# Interface mutations in an antibody Fv against a Bacillus DUF1798 protein

The target was a DUF1798 family protein from Bacillus.

Target sequence: MDEQSNLWILTSELLKLVQQADEVYETVRSTGKEMDFYTEVKPFADKMKSLSDEWEAEAKKWLMSQKPKYIHKQQITATLENLQIIAVQAFFPKTSYSRFKQTVHSVEYVLNEVKRNVHDGESPKNVINDNES

Starting Fv, with heavy (H:) and light (L:) chains each numbered sequentially: VH: QVQLQQSGPRLVRPSQTLSLTCAISGDSIDALLLAWSWIRQSPSRGLEWLGRTHFLDGWNNDYAVSVKSRITVNPDTSRNQFTLQLNSVTPEDTALYYCARSDILTLPFEIWGQGTLVTVSS VL: QSALTQPASVSGSPGQSITISCTGTSSDTNGLQVVSWYQQHPDKAPKVLLYEVNKRASGVSSRFSGSKSGNTASLTISGLQAEDQADYHCSSYDKTNPLVFGGGTKLTVL

Here is the predicted structure of the unmutated complex.
Amino acid sequence: MDEQSNLWILTSELLKLVQQADEVYETVRSTGKEMDFYTEVKPFADKMKSLSDEWEAEAKKWLMSQKPKYIHKQQITATLENLQIIAVQAFFPKTSYSRFKQTVHSVEYVLNEVKRNVHDGESPKNVINDNES
Amino acid sequence: QVQLQQSGPRLVRPSQTLSLTCAISGDSIDALLLAWSWIRQSPSRGLEWLGRTHFLDGWNNDYAVSVKSRITVNPDTSRNQFTLQLNSVTPEDTALYYCARSDILTLPFEIWGQGTLVTVSS
Amino acid sequence: QSALTQPASVSGSPGQSITISCTGTSSDTNGLQVVSWYQQHPDKAPKVLLYEVNKRASGVSSRFSGSKSGNTASLTISGLQAEDQADYHCSSYDKTNPLVFGGGTKLTVL
Repeated sequence: MDEQSNLWILTSELLKLVQQADEVYETVRSTGKEMDFYTEVKPFADKMKSLSDEWEAEAKKWLMSQKPKYIHKQQITATLENLQIIAVQAFFPKTSYSRFKQTVHSVEYVLNEVKRNVHDGESPKNVINDNES
Repeated sequence: QVQLQQSGPRLVRPSQTLSLTCAISGDSIDALLLAWSWIRQSPSRGLEWLGRTHFLDGWNNDYAVSVKSRITVNPDTSRNQFTLQLNSVTPEDTALYYCARSDILTLPFEIWGQGTLVTVSS
Repeated sequence: QSALTQPASVSGSPGQSITISCTGTSSDTNGLQVVSWYQQHPDKAPKVLLYEVNKRASGVSSRFSGSKSGNTASLTISGLQAEDQADYHCSSYDKTNPLVFGGGTKLTVL
């Protein structure tokens, strides 16, 4: 696999973790369940941090080499920060519903843009035709 | 560079409320994933964590069981500071009080205030 | 209930290695998964050396290392120096308090 294919895999795995955080938040919000810090909160947050750090390194290399038209370094940095935030906030019932969902949507937007611009190492840069309309 | 500057009275009478302030520079009190704590130290008890406040889309407070009934930690975003209130003090509350910043997940106290020696006596 | 137990004092000679222990209860400290170590010189605030058992804080010498086995965490100082003479504190998370400290250990360099 080439680096574009690896970035696609990492991005797809992050999207899965974001979906898991969203599901955790829905459960925590609806039940008020308190999650155990050592067995639930910290392992999830550590997994998100490890994967997002790896993703950031690959995404920044990809930005420098491929120069995609609609994705900028500032979006990658903001997405990393937001990934780390939602990984913890998901477990707290006091987290605002609208702000949490807004952060999830912002992260998903960037991750899906990266995924669309990086195809399994086979896609040329064809994003302009589909995303500009 | 992050700095914590403490202020407050150094002598408090028994049964009164001890109030201390910790002013933050170089960082925001509502920065996500950070926690702001009060810790005290005495020869008889060593270091003793008292409580913390942290912002995760709302203010969350955690207090040590030993003082939970008497303690309040209050954030003030407009002044970028947080306060300790410890009610009904006794001479056993005599200690060197520190404020400190930590990460809510890893828990190390990375940044400390200068310390305030508070004496509780008549 | 739960407390972190440290020896009151330890001593060593320059160049030697010493180890300071920090022992909790397994049920209360969840196996010491989040342990930090602090160095404190007289009249100064504590300074973090290690966090998460074995991760060194920024600027901390590799002479300081950490480990755990069961409910005992250990701080090891290799190549002991006169400047290492200080008090050493461990901290962790327990079930009733998000933060607890050990009683502290006075290290004397002879």

All structures and binding outcomes were predicted computationally, and experiments might show otherwise.

## 1. H:L32Q and H:H54F

The first candidate, combining H:L32Q in CDR-H1 with H:H54F in CDR-H2, ranked far better than the start. Glutamine preserved leucine's packing against target Ile85 and added a hydrogen bond to Gln89 (unprefixed residues belong to the target). Phenylalanine settled against Phe92, whereas histidine had lacked a steady partner. Nearby, H:Leu33 reached Ile85, and H:Asp57 gained hydrogen bonds to Gln89 and the Ser96 backbone. This comparison could not apportion credit between the mutations. Both entered the parent, which was replaced only when a candidate outranked it.

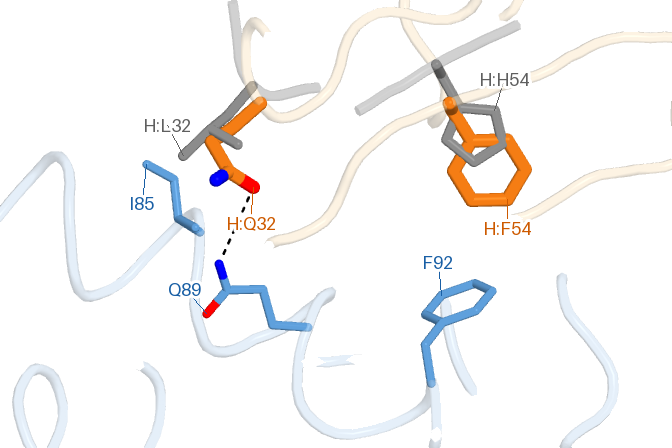
H:L32Q and H:H54F, with old side chains gray, new ones orange, and target Ile85, Gln89 and Phe92 blue. In every panel, a dashed line is a polar contact in that particular model; only those that persist from model to model count as bonds in the text.

## 2. H:Q32E

H:Q32E was predicted to be harmful. Glutamate kept both of glutamine's contacts, but H:Leu33 lost Ile85, and the hydrogen bonds from H:Asp57 to Gln89 and from the H:Leu56 backbone to Thr95 disappeared. The added charge may have disturbed CDR-H2, whose H:Asp57 made new contacts with Thr95 and Ser96.

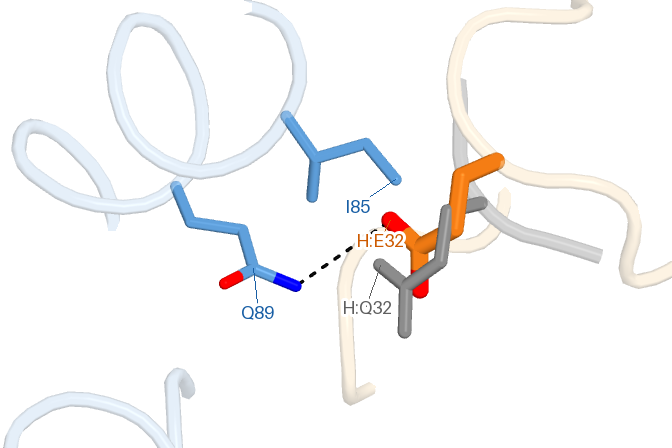
H:Q32E beside target Ile85 and Gln89.

## 3. H:N60S

With H:N60S in CDR-H2, the candidate ranked far worse. Asparagine had rested on Phe92 in a target loop, whereas the shorter serine only grazed Phe92 and Lys94. Both hydrogen bonds to Gln89 and the one to Thr95 were lost, suggesting that asparagine helped position the surrounding binder residues.

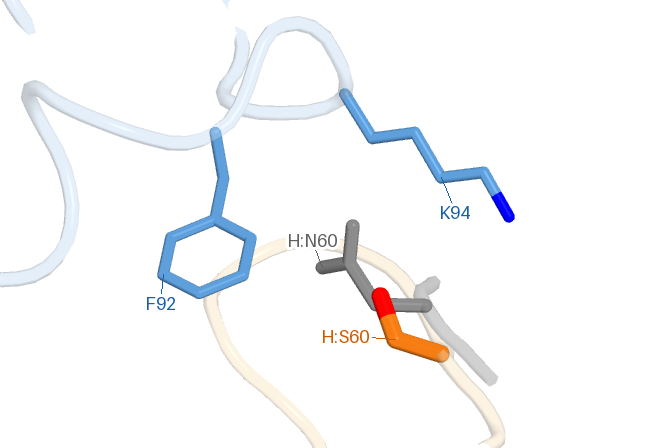
H:N60S near target Phe92 and Lys94.

## 4. H:F54W

H:F54W ranked worse than the parent. Tryptophan still lay against Phe92, and H:Asn60 gained a hydrogen bond to Lys94. However, the bond from H:Gln32 to Gln89 vanished, as did backbone bonds to Thr95 and Ser96. The larger ring probably displaced its neighbours.

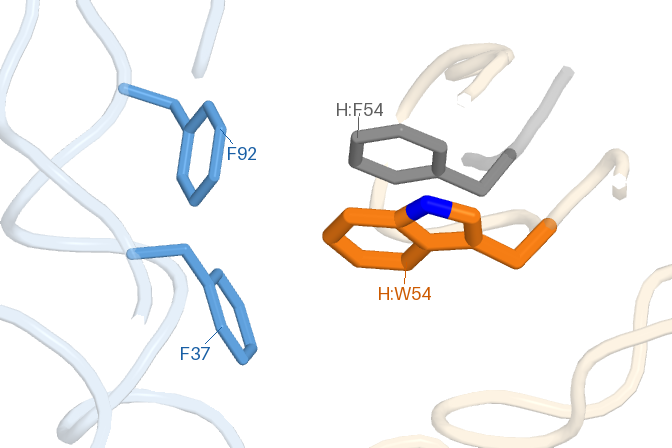
H:F54W with target Phe37 and Phe92.

## 5. H:F54W and H:G58E

Pairing H:F54W with H:G58E was also predicted to be harmful. Tryptophan again met Phe92, and glutamate packed against Lys94, which glycine had scarcely reached, but formed no salt bridge. Hydrogen bonds from H:Gln32 to Gln89 and H:Leu56 to Thr95 were again missing, and H:Leu33 lost Ile85.

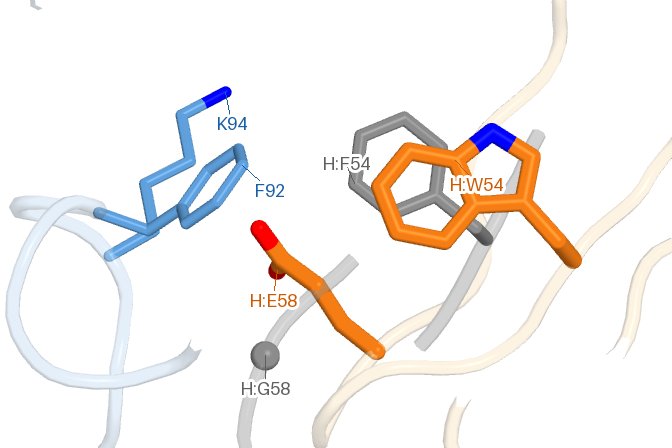
H:F54W and H:G58E with target Phe92 and Lys94.

## 6. H:Q32I and L:Y93L

The candidate carrying H:Q32I and the CDR-L3 mutation L:Y93L ranked far worse. It removed the amide that had bonded to Gln89 and the aromatic ring that had leaned on Tyr38. The complex could not be modelled reliably, so the new contacts were unknown and neither mutation could be singled out.

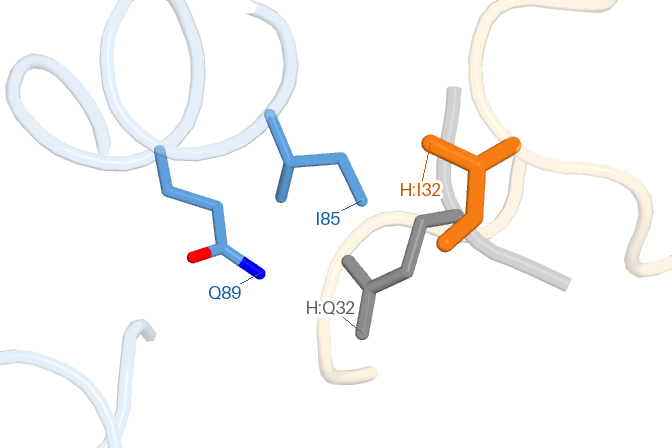
H:Q32I with target Ile85 and Gln89.

## 7. L:D94A

L:D94A, in CDR-L3, was predicted to be helpful and was carried forward. Aspartate had only brushed Tyr38, and alanine made no lasting target contact. The sole gain was H:Asp57 packing against Gln89. Removing an unpaired charge near the interface may have helped, but the contacts offered no clear explanation.

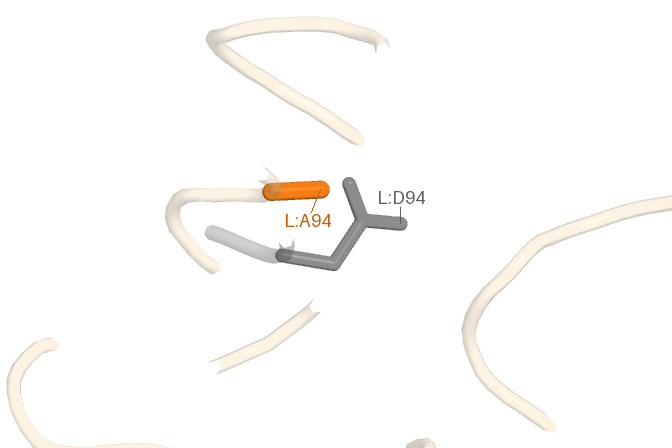
L:D94A, with no target residue close enough to be drawn.

## 8. H:L33I

In CDR-H1, H:L33I was predicted to be harmless, ranking about level with the parent. Isoleucine covered Ile85 and Val88 as leucine had, while H:Ile104 gained contact with Val88. This hydrophobic helix surface apparently accepted either isomer. The parent kept leucine.

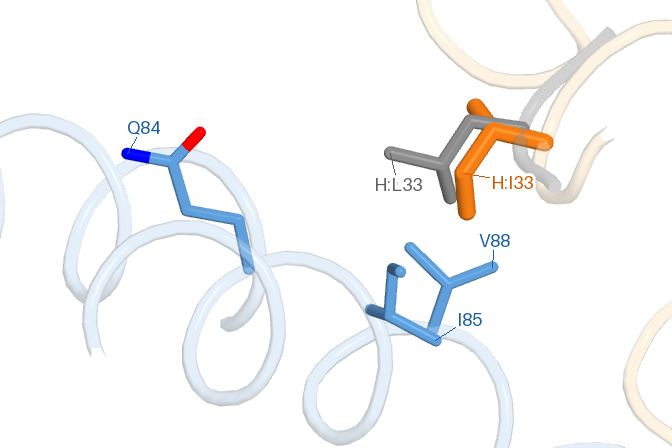
H:L33I beside target Gln84, Ile85 and Val88.

## 9. H:Q32L

The reversion H:Q32L ranked far worse. Leucine still packed against Ile85 but could not hydrogen-bond to Gln89. H:Asp57 also lost its contacts with Gln89, and H:Leu33 left Ile85. This isolated one of the first candidate's mutations and suggested that glutamine supported a wider network around Gln89.

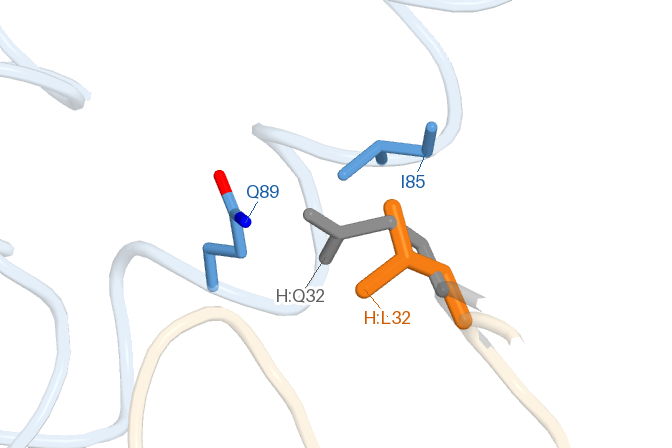
H:Q32L beside target Ile85 and Gln89.

## 10. H:L33F

H:L33F was predicted to be very harmful. Phenylalanine retained leucine's contacts with Ile85 and Val88 and extended to Gln84, but both H:Gln32 and H:Asp57 lost their hydrogen bonds to Gln89. Since isoleucine had been tolerated, the ring's bulk was the likely problem.

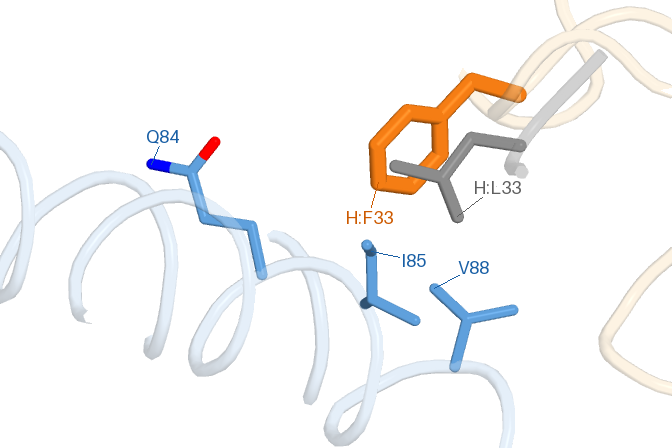
H:L33F with target Gln84, Ile85 and Val88.

## 11. H:F54Y

Adding a hydroxyl through H:F54Y gave a candidate that ranked far worse. Packing on Phe92 dwindled to a marginal contact. As with tryptophan, the hydrogen bonds from H:Gln32 to Gln89 and H:Leu56 to Thr95 were lost. The site seemed to suit a nonpolar ring no larger than phenylalanine's.

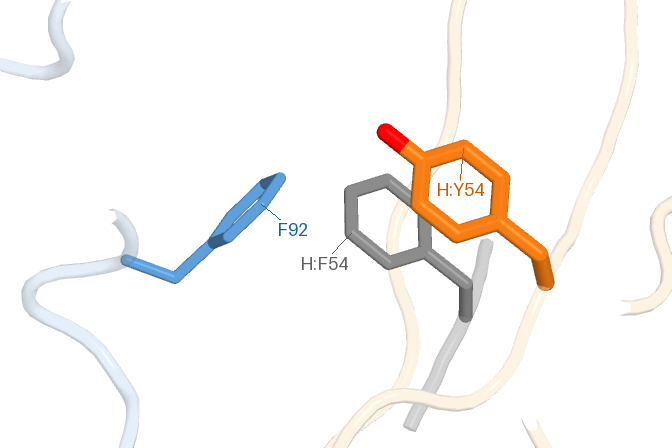
H:F54Y next to target Phe92.

## 12. L:Y93K

L:Y93K left the ranking essentially unchanged and was not adopted. Like tyrosine, lysine lay against Phe37 and Tyr38, presumably through its methylene chain, and its backbone added a hydrogen bond to Tyr38. An aromatic ring therefore appeared dispensable here.

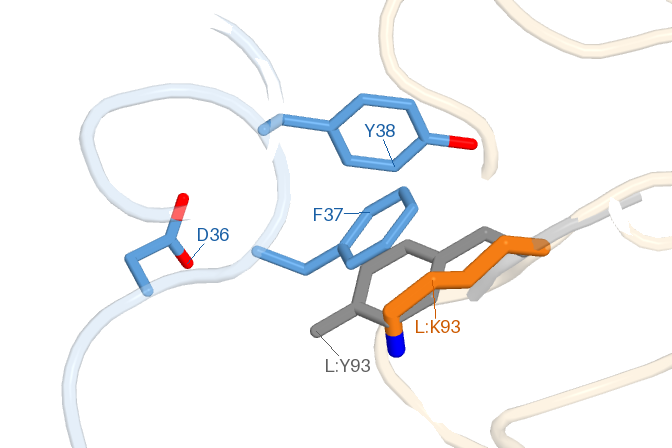
L:Y93K with target Asp36, Phe37 and Tyr38.

## 13. H:I104W

The CDR-H3 mutation H:I104W ranked worse. Isoleucine had hardly reached Phe37, whereas tryptophan spread across Phe37, Val41, Val88 and Phe92. Meanwhile, H:Leu105 lost Val88, and H:Asp57 exchanged its Gln89 contacts for new ones with Thr95 and Ser96. The extra hydrophobic contact apparently did not repay this rearrangement.

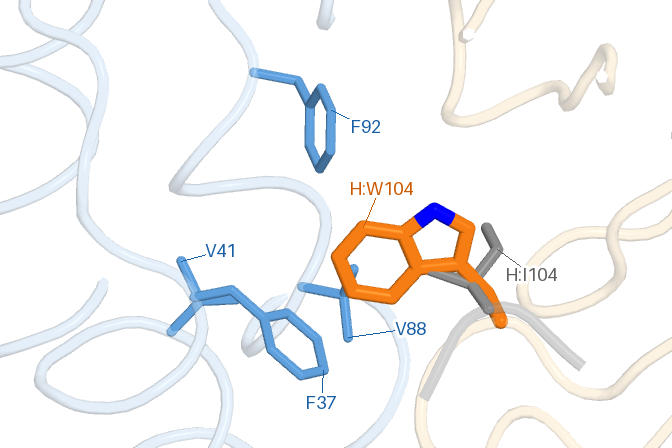
H:I104W among target Phe37, Val41, Val88 and Phe92.

## 14. L:V34L

The CDR-L1 mutation L:V34L ranked better, and this candidate became the parent. Valine had packed only against Lys42, while leucine also reached Phe37 and Tyr38. One additional carbon probably filled spare room beside this helix, and no contacts were lost elsewhere.

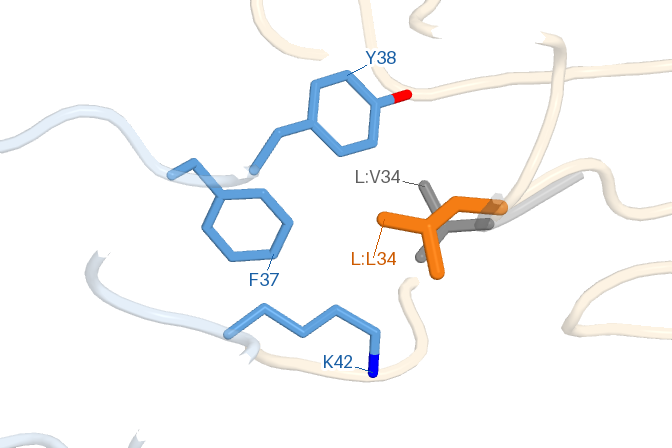
L:V34L with target Phe37, Tyr38 and Lys42.

## 15. H:N60S

On the updated parent, H:N60S was again predicted to be very harmful. This time asparagine and serine both merely skimmed Phe92 and Lys94, so direct contacts did not explain the penalty. Hydrogen bonds from H:Leu56 to Thr95 and H:Asp57 to Gln89 disappeared once more, consistent with a role for asparagine in shaping CDR-H2.

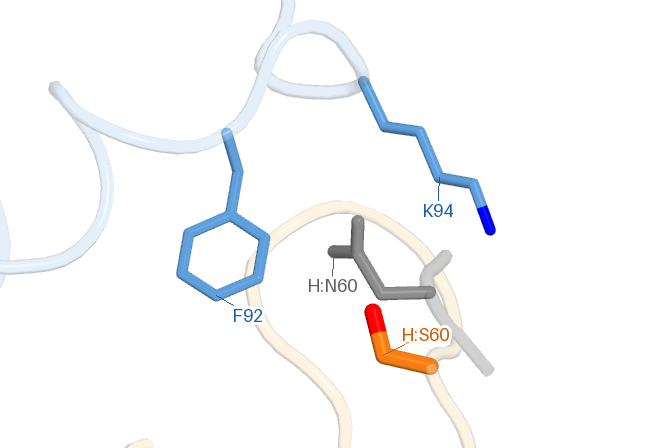
H:N60S beside target Phe92 and Lys94.

## 16. L:S92W

With L:S92W in CDR-L3, the candidate ranked far worse. Serine had touched Tyr38 lightly, and tryptophan found no stable target partner. Elsewhere, only the packing of H:Asp57 against Gln89 was lost. The contacts hardly explained so large a penalty, although the bulky ring may have strained the antibody's loops.

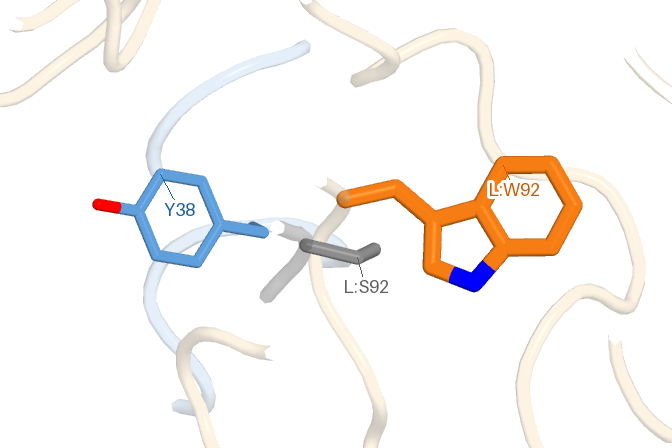
L:S92W near target Tyr38.

## 17. H:D57N

H:D57N, in CDR-H2, was predicted to be harmful. Asparagine retained packing against Gln89 and Arg99 and the backbone bond with Ser96, but lacked aspartate's hydrogen bond to Gln89. The carboxylate was probably the better acceptor, and its charge may have suited nearby Arg99.

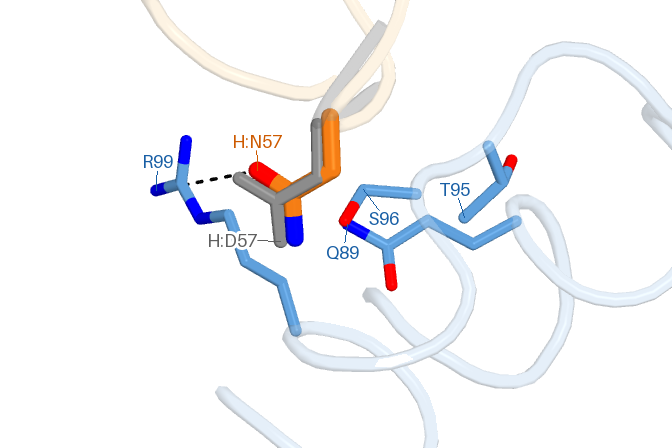
H:D57N with target Gln89, Thr95, Ser96 and Arg99.

## The resulting design and the target's preferences

Candidate 14 was the best overall. It carried H:L32Q, H:H54F, L:D94A and L:V34L, ranked far better than the start, and had a confidently predicted interface.

Final Fv: VH: QVQLQQSGPRLVRPSQTLSLTCAISGDSIDAQLLAWSWIRQSPSRGLEWLGRTFFLDGWNNDYAVSVKSRITVNPDTSRNQFTLQLNSVTPEDTALYYCARSDILTLPFEIWGQGTLVTVSS VL: QSALTQPASVSGSPGQSITISCTGTSSDTNGLQLVSWYQQHPDKAPKVLLYEVNKRASGVSSRFSGSKSGNTASLTISGLQAEDQADYHCSSYAKTNPLVFGGGTKLTVL

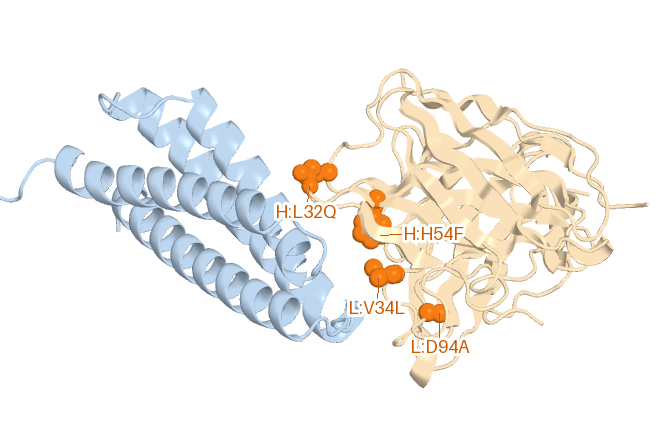
The final complex, with the target pale blue, the binder pale orange and side chains differing from the start as orange spheres.

The predictions favored hydrophobic packing around a polar network centred on Gln89. That network was best served by a neutral amide at H:Gln32 and a carboxylate at H:Asp57, with H:Asn60 apparently contributing indirectly. Ile85 and Val88 suited leucine or isoleucine at H:33, and Phe92 suited phenylalanine at H:54. H:Leu56 and H:Leu105, though never varied, added packing on Val88 and backbone hydrogen bonds to Thr95 and Lys42, respectively.

On the light chain, the predictions preferred leucine at L:34 against Phe37, Tyr38 and Lys42, and alanine over aspartate at L:94. Either tyrosine or lysine served at L:93, while the unvaried L:Glu52 formed a salt bridge with Lys42 despite lying near Asp46. The predictions disfavored larger aromatics at H:33, H:54, H:104 and L:92, and added packing never ranked better when it cost a hydrogen bond to Gln89.